A proline flanked by two more prolines marks this site on a bacterial SgcJ/EcaC family oxidoreductase. Their loop, a neighbouring helix and a strand tyrosine form a largely nonpolar surface, which a nanobody covers with its CDRs and part of its framework. All structures and binding changes here come from computation, with nothing measured at the bench.

Target: MTQHNSRSKDETEILALIERWAQAVRNEDRATIREAHDADMLMFDVPPPFLSRGLDAYMATWEPFFSMAEKPVAFHFHDVEITAGEDVAFATAVGNCVYFDPKGQRQPLQFRLTMGLRKIDGRWRVMHEHHSVPAED

Starting nanobody: EVQLVESGGGLVQAGGSLRLFCAASGFTLSDYVVAWLRQAPGKRREWVALITKDGRTVYADSVKDRFTISRDNAKNTVSLQMNSLKPEDTAIYFCARYEDLISSLWGQGTQVTVSS

Structure prediction before any mutation:
């Protein structure tokens, strides 16, 4: 009983975290983007580098995106699924954004999100974020 | 022809300084986000610093307060001033231009070796 209520509350909190984060990205609100993440988090992103360890490196991954993004920034998720334990959780979702390539062509992009989260001091924080697209032949 | 060429690498003693340059040809460097990355022996290529189109700079924790990225629009270059160098800074240093969200243009790299 308590475990089921905790998961339901935890899933609601994680959904709110994801939406607050996505809205911060749409607003280019770097302080709020940073706030959701642990200082020692790990990021796997679509463009290089191979990985980014730590919050400063993670925040740097947003600069190419903001430089190329259609304004106002489109950054939305659907098909959000959350599996939450007591103090560890993961989420998956499908994301959509829009950018302009170097030729100035508008490029809608669909990508996959995986998040790993830990509950620290009663608060969920993002420990891992993975943005991916399928490999092309 | 569109190219990035790194220069300024070399051998330096610990505590010393070195300035790397990334020169662009065939395009205007200030129109792009430009980053420095490095690859130490036996390690994966890691991010070091970047500069945005509007001049914001961001640094990896391991180099913060020791390295400074800057851009010279007149010379069409980005540079990396490296102070208080340590043996763990030994690496091949690359500059990269982000082309879109899935690809980057890279230079060939310049070797930096820091002796103790």
């Amino acid at each position: 009983m308590t475990q089921h209520n905790s998961r339901s509350k935890d899933e609601t909190e994680i959904l709110a975290l994801i939406e607050r984060w996505a809205q911060a990205v749409r607003n280019e609100d770097r302080a709020t983007i940073r706030e959701a993440h642990d200082a020692d988090m790990l990021m796997f992103d679509v463009p290089p580098p191979f990985l980014s360890r730590g919050l400063d490196a993670y925040m740097a991954t947003w600069e190419p995106f903001f430089s190329m993004a259609e304004k106002p920034v489109a950054f939305h998720f659907h098909d959000v699924e959350i599996t939450a334990g007591e103090d560890v959780a993961f989420a998956t979702a499908v994301g959509n954004c829009v950018y302009f390539d170097p030729k100035g062509q508008r490029q809608p992009l669909q990508f996959r999100l995986t998040m790993g989260l830990r509950k620290i001091d009663g608060r969920w924080r993002v420990m891992h974020e993975h943005h991916s697209v399928p490999a092309e032949d | 022809e569109v190219q990035l060429v790194e220069s300024g690498g070399g051998l330096v003693q610990a505590g010393g300084s070195l300035r790397l340059f990334c020169a662009a040809s065939g395009f205007t460097l200030s129109d792009y986000v430009v980053a420095w990355l490095r690859q130490a022996p036996g390690k994966r290529r890691e991010w070091v610093a970047l500069i945005t189109k509007d001049g914001r700079t961001v640094y990896a924790d391991s180099v913060k307060d020791r390295f400074t990225i800057s851009r010279d629009n007149a010379k069409n270059t980005v540079s990396l001033q490296m102070n208080s160098l340590k043996p763990e800074d030994t690496a091949i240093y690359f500059c990269a231009r982000y082309e879109d969200l899935i690809s980057s243009l890279w230079g060939q790299g310049t070797q930096v070796t820091v002796s103790s």

Numbering runs sequentially along each chain, without an antibody scheme. Replacements are always in the nanobody, and each mutant is built on and compared with the current lead.

The first mutant is D54E, at a CDR2 aspartate with no steady target contact. It is predicted to strengthen binding and becomes the current lead. Glu54 hydrogen-bonds to the target's Ser67 and rests against it, probably because the extra methylene brings the carboxylate within reach.

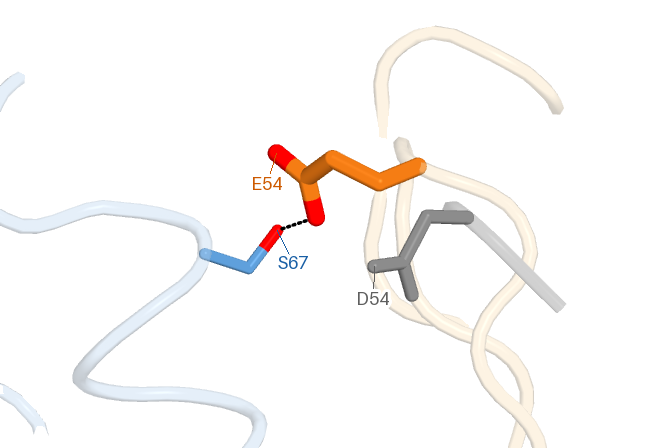
D54E beside Ser67, with the old side chain gray, the new one orange and target residues blue. In every panel, a dashed line is a polar contact in that particular model; the description keeps to bonds found in a majority of the models.

V33M changes a CDR1 valine that sits against Pro64 of the target helix. Predicted binding weakens sharply, and no reliable pose emerges. The space over the proline may suit only a compact side chain.

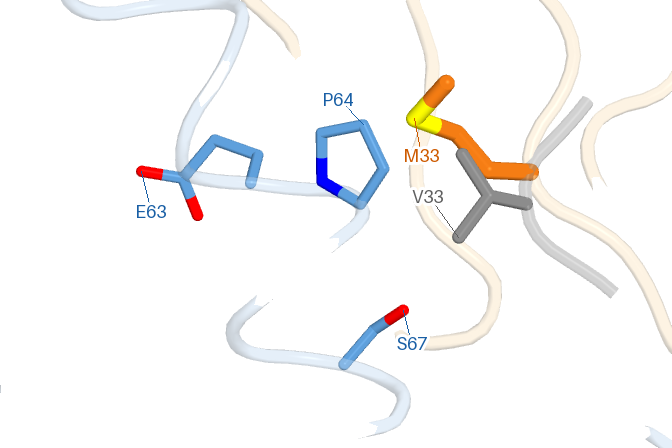
V33M with the target's Glu63, Pro64 and Ser67.

R56V+V58L alters two CDR2 residues. Arg56 forms a salt bridge with the target's Glu63 and lies against its like-charged Arg30, while Val58 contacts Ala60 and Glu63. The pair is predicted to weaken binding greatly, leaving the nanobody's placement uncertain. Losing the salt bridge could be responsible, as could the larger leucine.

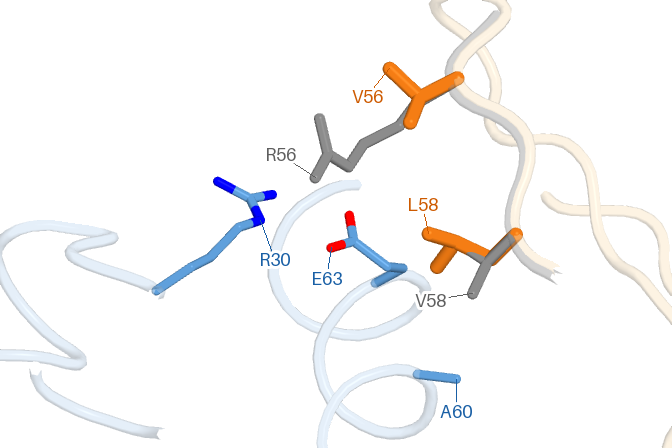
R56V+V58L overlaid on the earlier pose, with the target's Arg30, Ala60 and Glu63.

R56H+L101F replaces the same arginine along with CDR3's Leu101, which nestles against the target's Phe65, Met68 and Tyr99. Predicted binding is much weaker, with no dependable complex. Histidine is shorter than arginine and mostly neutral, and phenylalanine may crowd the leucine's niche, but their effects cannot be separated.

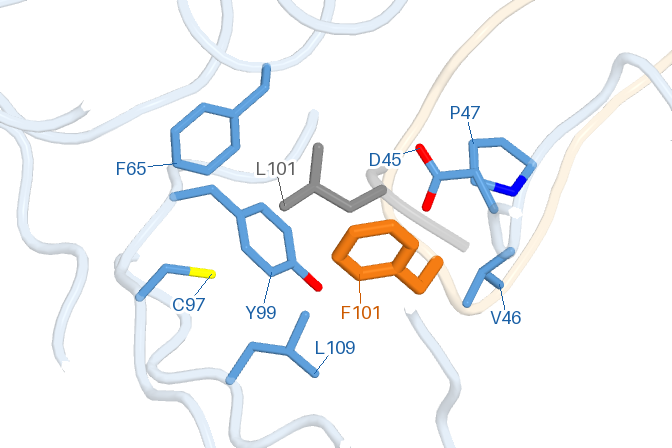
L101F amid the target's Asp45, Val46, Pro47, Phe65, Cys97, Tyr99 and Leu109.

E99P replaces a CDR3 glutamate that only grazes the target's Pro102. It is predicted to weaken binding severely and yields no trustworthy pose. So faint a contact hardly explains this; proline may instead distort the CDR3 backbone.

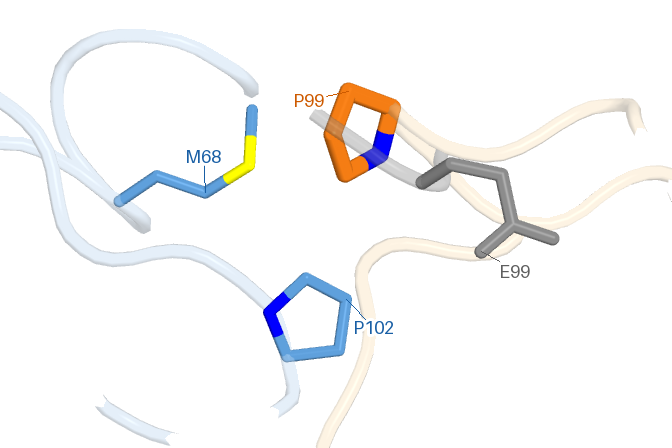
E99P overlaid on the earlier pose, with the target's Met68 and Pro102.

V33Y returns to the valine over the target's Pro64. Predicted binding falls steeply, and the docking is unresolved. Flexible methionine and aromatic tyrosine fare alike, which suggests that size is the problem.

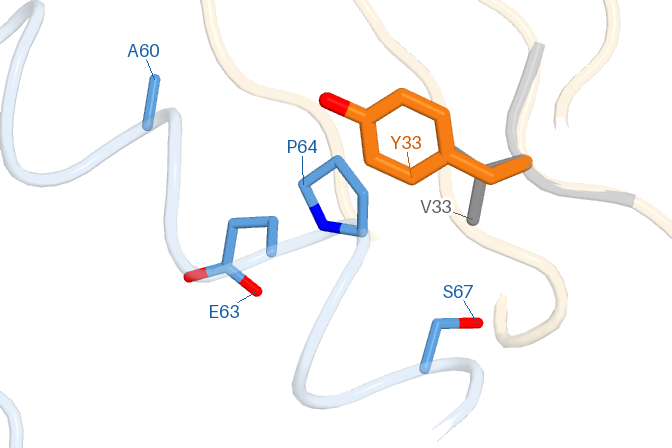
V33Y overlaid on the earlier pose, with the target's Ala60, Glu63, Pro64 and Ser67.

Y98T concerns a CDR3 tyrosine that touches the target's Pro47 and Pro64 and hydrogen-bonds to the backbone of Pro48. The replacement is predicted to weaken binding markedly, and no convincing pose remains. Aromatic rings stack well on prolines, and threonine is presumably too short to span loop and helix.

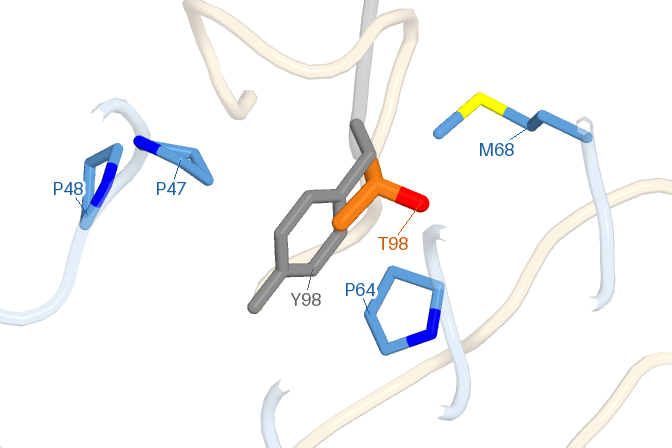
Y98T with the target's Pro47, Pro48, Pro64 and Met68.

K53E+L101S changes Lys53 in CDR2, which lies on the target's Ser67 and hydrogen-bonds to its backbone, and Leu101, with its contacts to Phe65, Met68 and Tyr99. Predicted binding weakens, and the pose is uncertain. Serine gives up nonpolar surface and glutamate puts a second acid beside Glu54, so either might contribute.

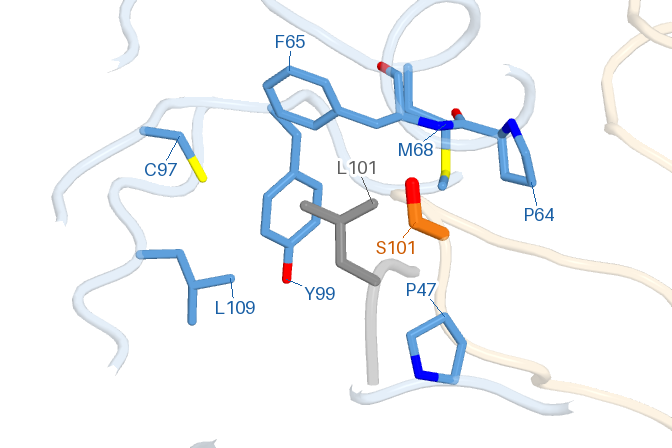
L101S overlaid on the earlier pose, with the target's Pro47, Pro64, Phe65, Met68, Cys97, Tyr99 and Leu109.

K53L+D100N changes that lysine together with CDR3's Asp100, which leans on the target's Tyr99. This mutant is predicted to strengthen binding greatly, and both replacements pass into the current lead. Leu53 hydrogen-bonds to Ser67 through its own backbone, and Asn100 still meets Tyr99. The contacts change little; shedding two charges may make this surface easier to bury, though neither replacement can be credited alone.

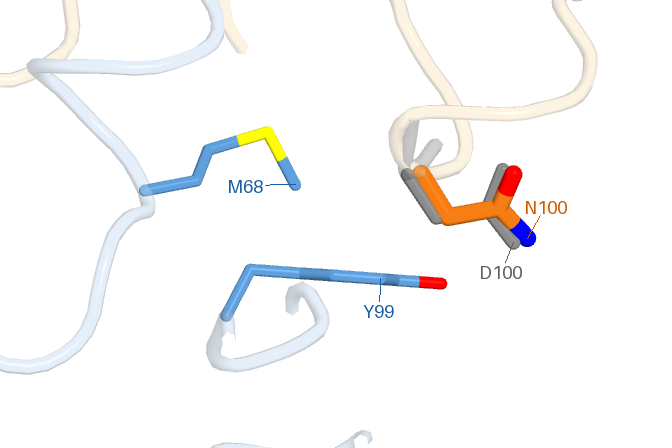
D100N with the target's Met68 and Tyr99.

Y32L replaces a CDR1 tyrosine resting on the target's Pro102. Predicted binding weakens substantially. Leucine still reaches the proline, and the nanobody's Ile102 gains a contact with the target's Val133, so no lost contact accounts for the drop. A flat ring may simply cover proline better.

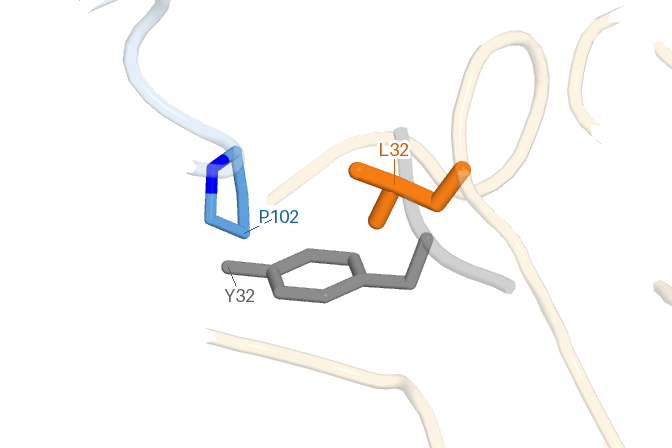
Y32L beside the target's Pro102.

Y32R puts arginine in place of that same ring on Pro102. It too is predicted to weaken binding considerably, although the contact persists. Since neither a nonpolar nor a charged side chain stands in for tyrosine, its aromatic shape probably matters.

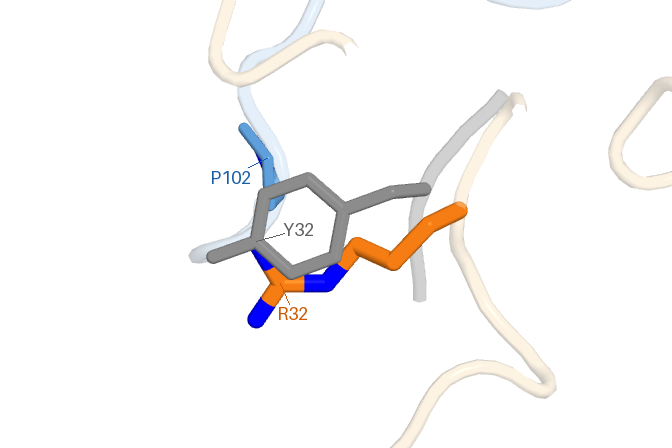
Y32R beside the target's Pro102.

Y98H revisits the tyrosine that links the target's Pro47, Pro48 and Pro64. The predicted result is far weaker binding. Histidine keeps the Pro47 and Pro64 contacts but lacks the hydrogen bond to Pro48. Elsewhere, Leu50 and Leu101 pick up the target's Ala60 and Leu109, while Leu53 loses its bond to Ser67 and Glu54 its packing there. Taken with threonine, this suggests that tyrosine's full length helps seat the nanobody.

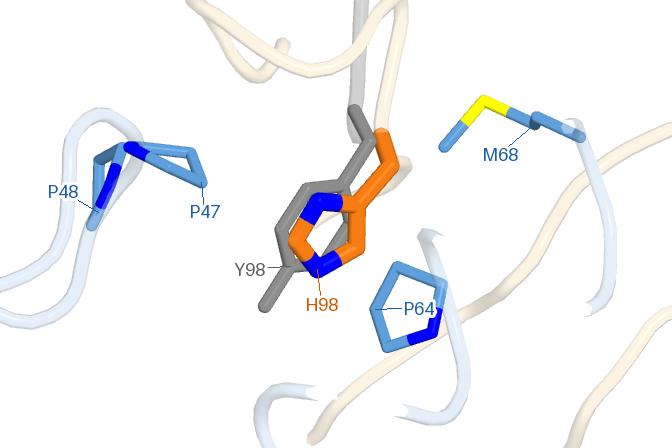
Y98H with the target's Pro47, Pro48, Pro64 and Met68.

L53Q replaces the leucine whose backbone bonds to the target's Ser67. It is predicted to weaken binding strongly. Glutamine makes its own hydrogen bond to Ser67, and Trp47 and Leu101 gain contacts with the target's Pro49 and Leu109, so the contacts offer little explanation. A nonpolar side chain may be preferred here, consistent with both mutants that replace Lys53.

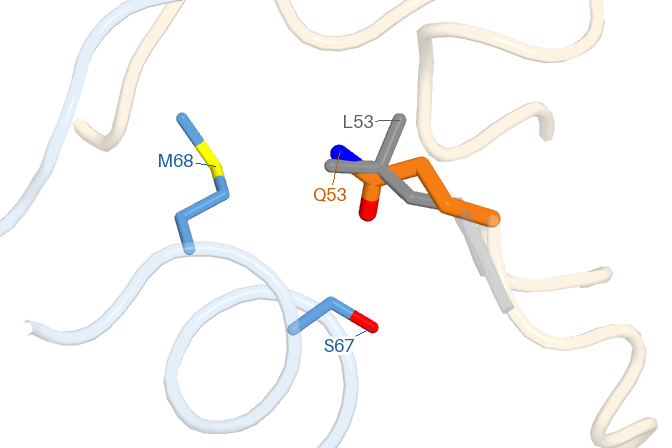
L53Q with the target's Ser67 and Met68.

L101V shortens the leucine that now contacts the target's Phe65 and Tyr99. Predicted binding drops a long way. Valine touches Tyr99 and Leu109 but misses Phe65, while the nanobody's Trp47 gains Pro49. Leucine seems to fit this niche particularly well, in keeping with the mutants carrying phenylalanine or serine.

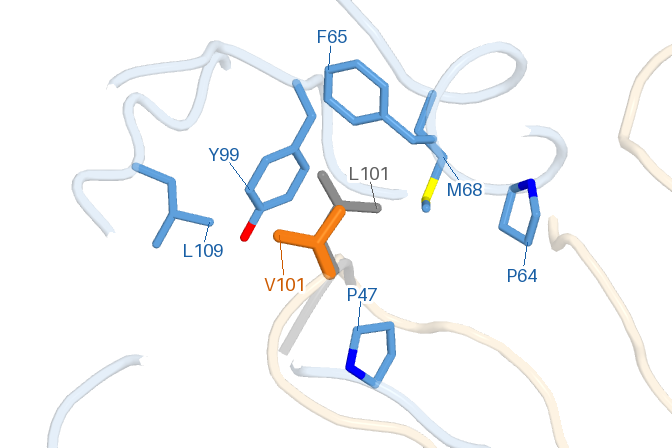
L101V with the target's Pro47, Pro64, Phe65, Met68, Tyr99 and Leu109.

I102G removes a CDR3 side chain lying against the target's Val46 and Leu109. The replacement is predicted to weaken binding heavily. Glycine only skims Val46, Leu101 shifts from Phe65 to Leu109, and Trp47 trades Ala57 for Pro49. Lost nonpolar bulk and a looser loop are both plausible causes.

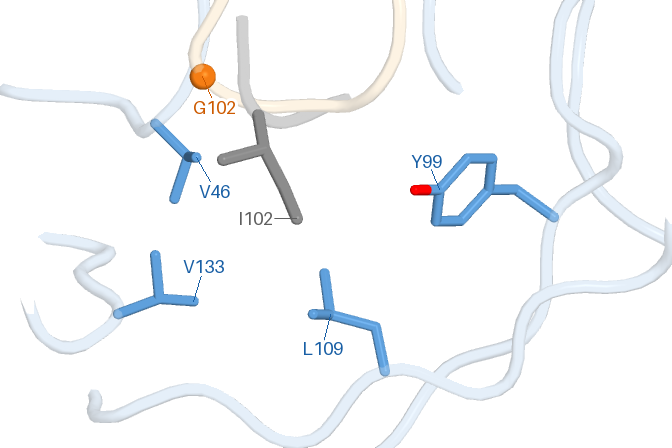
I102G with the target's Val46, Tyr99, Leu109 and Val133.

S104L changes a CDR3 serine in contact with the target's Pro48. It is predicted to strengthen binding and is carried forward. Leucine keeps that contact, and Trp47 moves from the target's Ala57 to Pro49. The larger, nonpolar side chain probably covers the proline ring more fully.

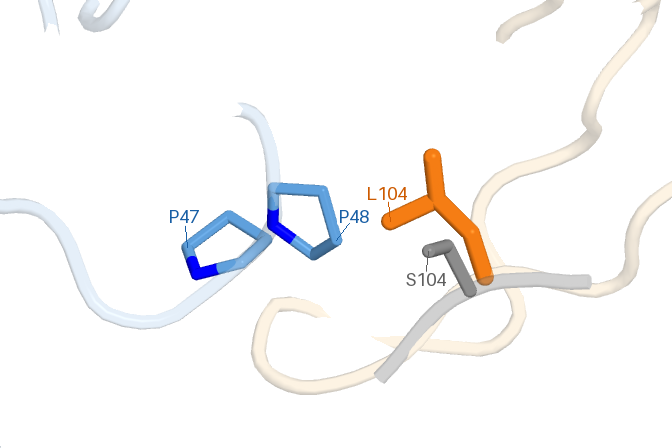
S104L with the target's Pro47 and Pro48.

The best design overall is K53L+D54E+D100N+S104L, with a confidently modelled interface and predicted binding far stronger than at the start.

Final nanobody: EVQLVESGGGLVQAGGSLRLFCAASGFTLSDYVVAWLRQAPGKRREWVALITLEGRTVYADSVKDRFTISRDNAKNTVSLQMNSLKPEDTAIYFCARYENLISLLWGQGTQVTVSS

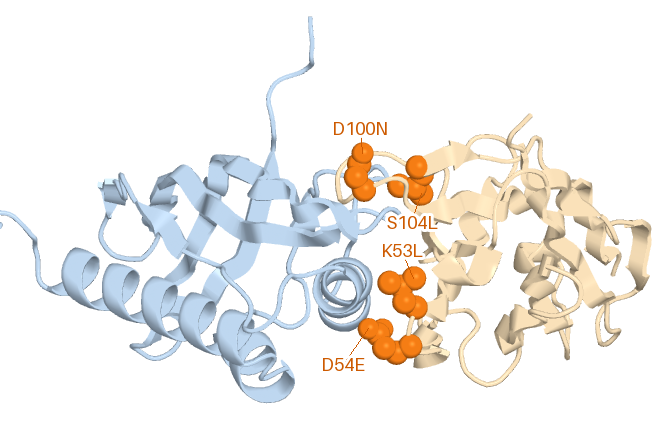
The final complex, with the target pale blue, the nanobody pale orange and the side chains that differ from the start as orange spheres.

Against this target, the predictions favor close, mostly nonpolar cover for the prolines. That means tyrosine at nanobody position 98 across Pro47 and Pro64, although its hydrogen bond to Pro48 is not evident in the final model. It also means tyrosine at 32 on Pro102, compact valine at 33 on Pro64 and leucine at 104 on Pro48. Leu101 and Ile102 supply aliphatic bulk against the target's Phe65, Tyr99 and Val46. Framework Trp47, Trp106 and Arg44 also meet the proline loop, but remain untested.

Near the target's Ser67, the predictions favor glutamate over aspartate at nanobody position 54 and leucine over glutamine at 53. Asn100 against the target's Tyr99 and Arg56 paired with its Glu63 are worth keeping, though the evidence for both comes only from double mutants. They argue against enlarging Val33, shrinking Leu101 or Ile102, replacing the nanobody's Tyr32 or Tyr98, and putting proline at its position 99.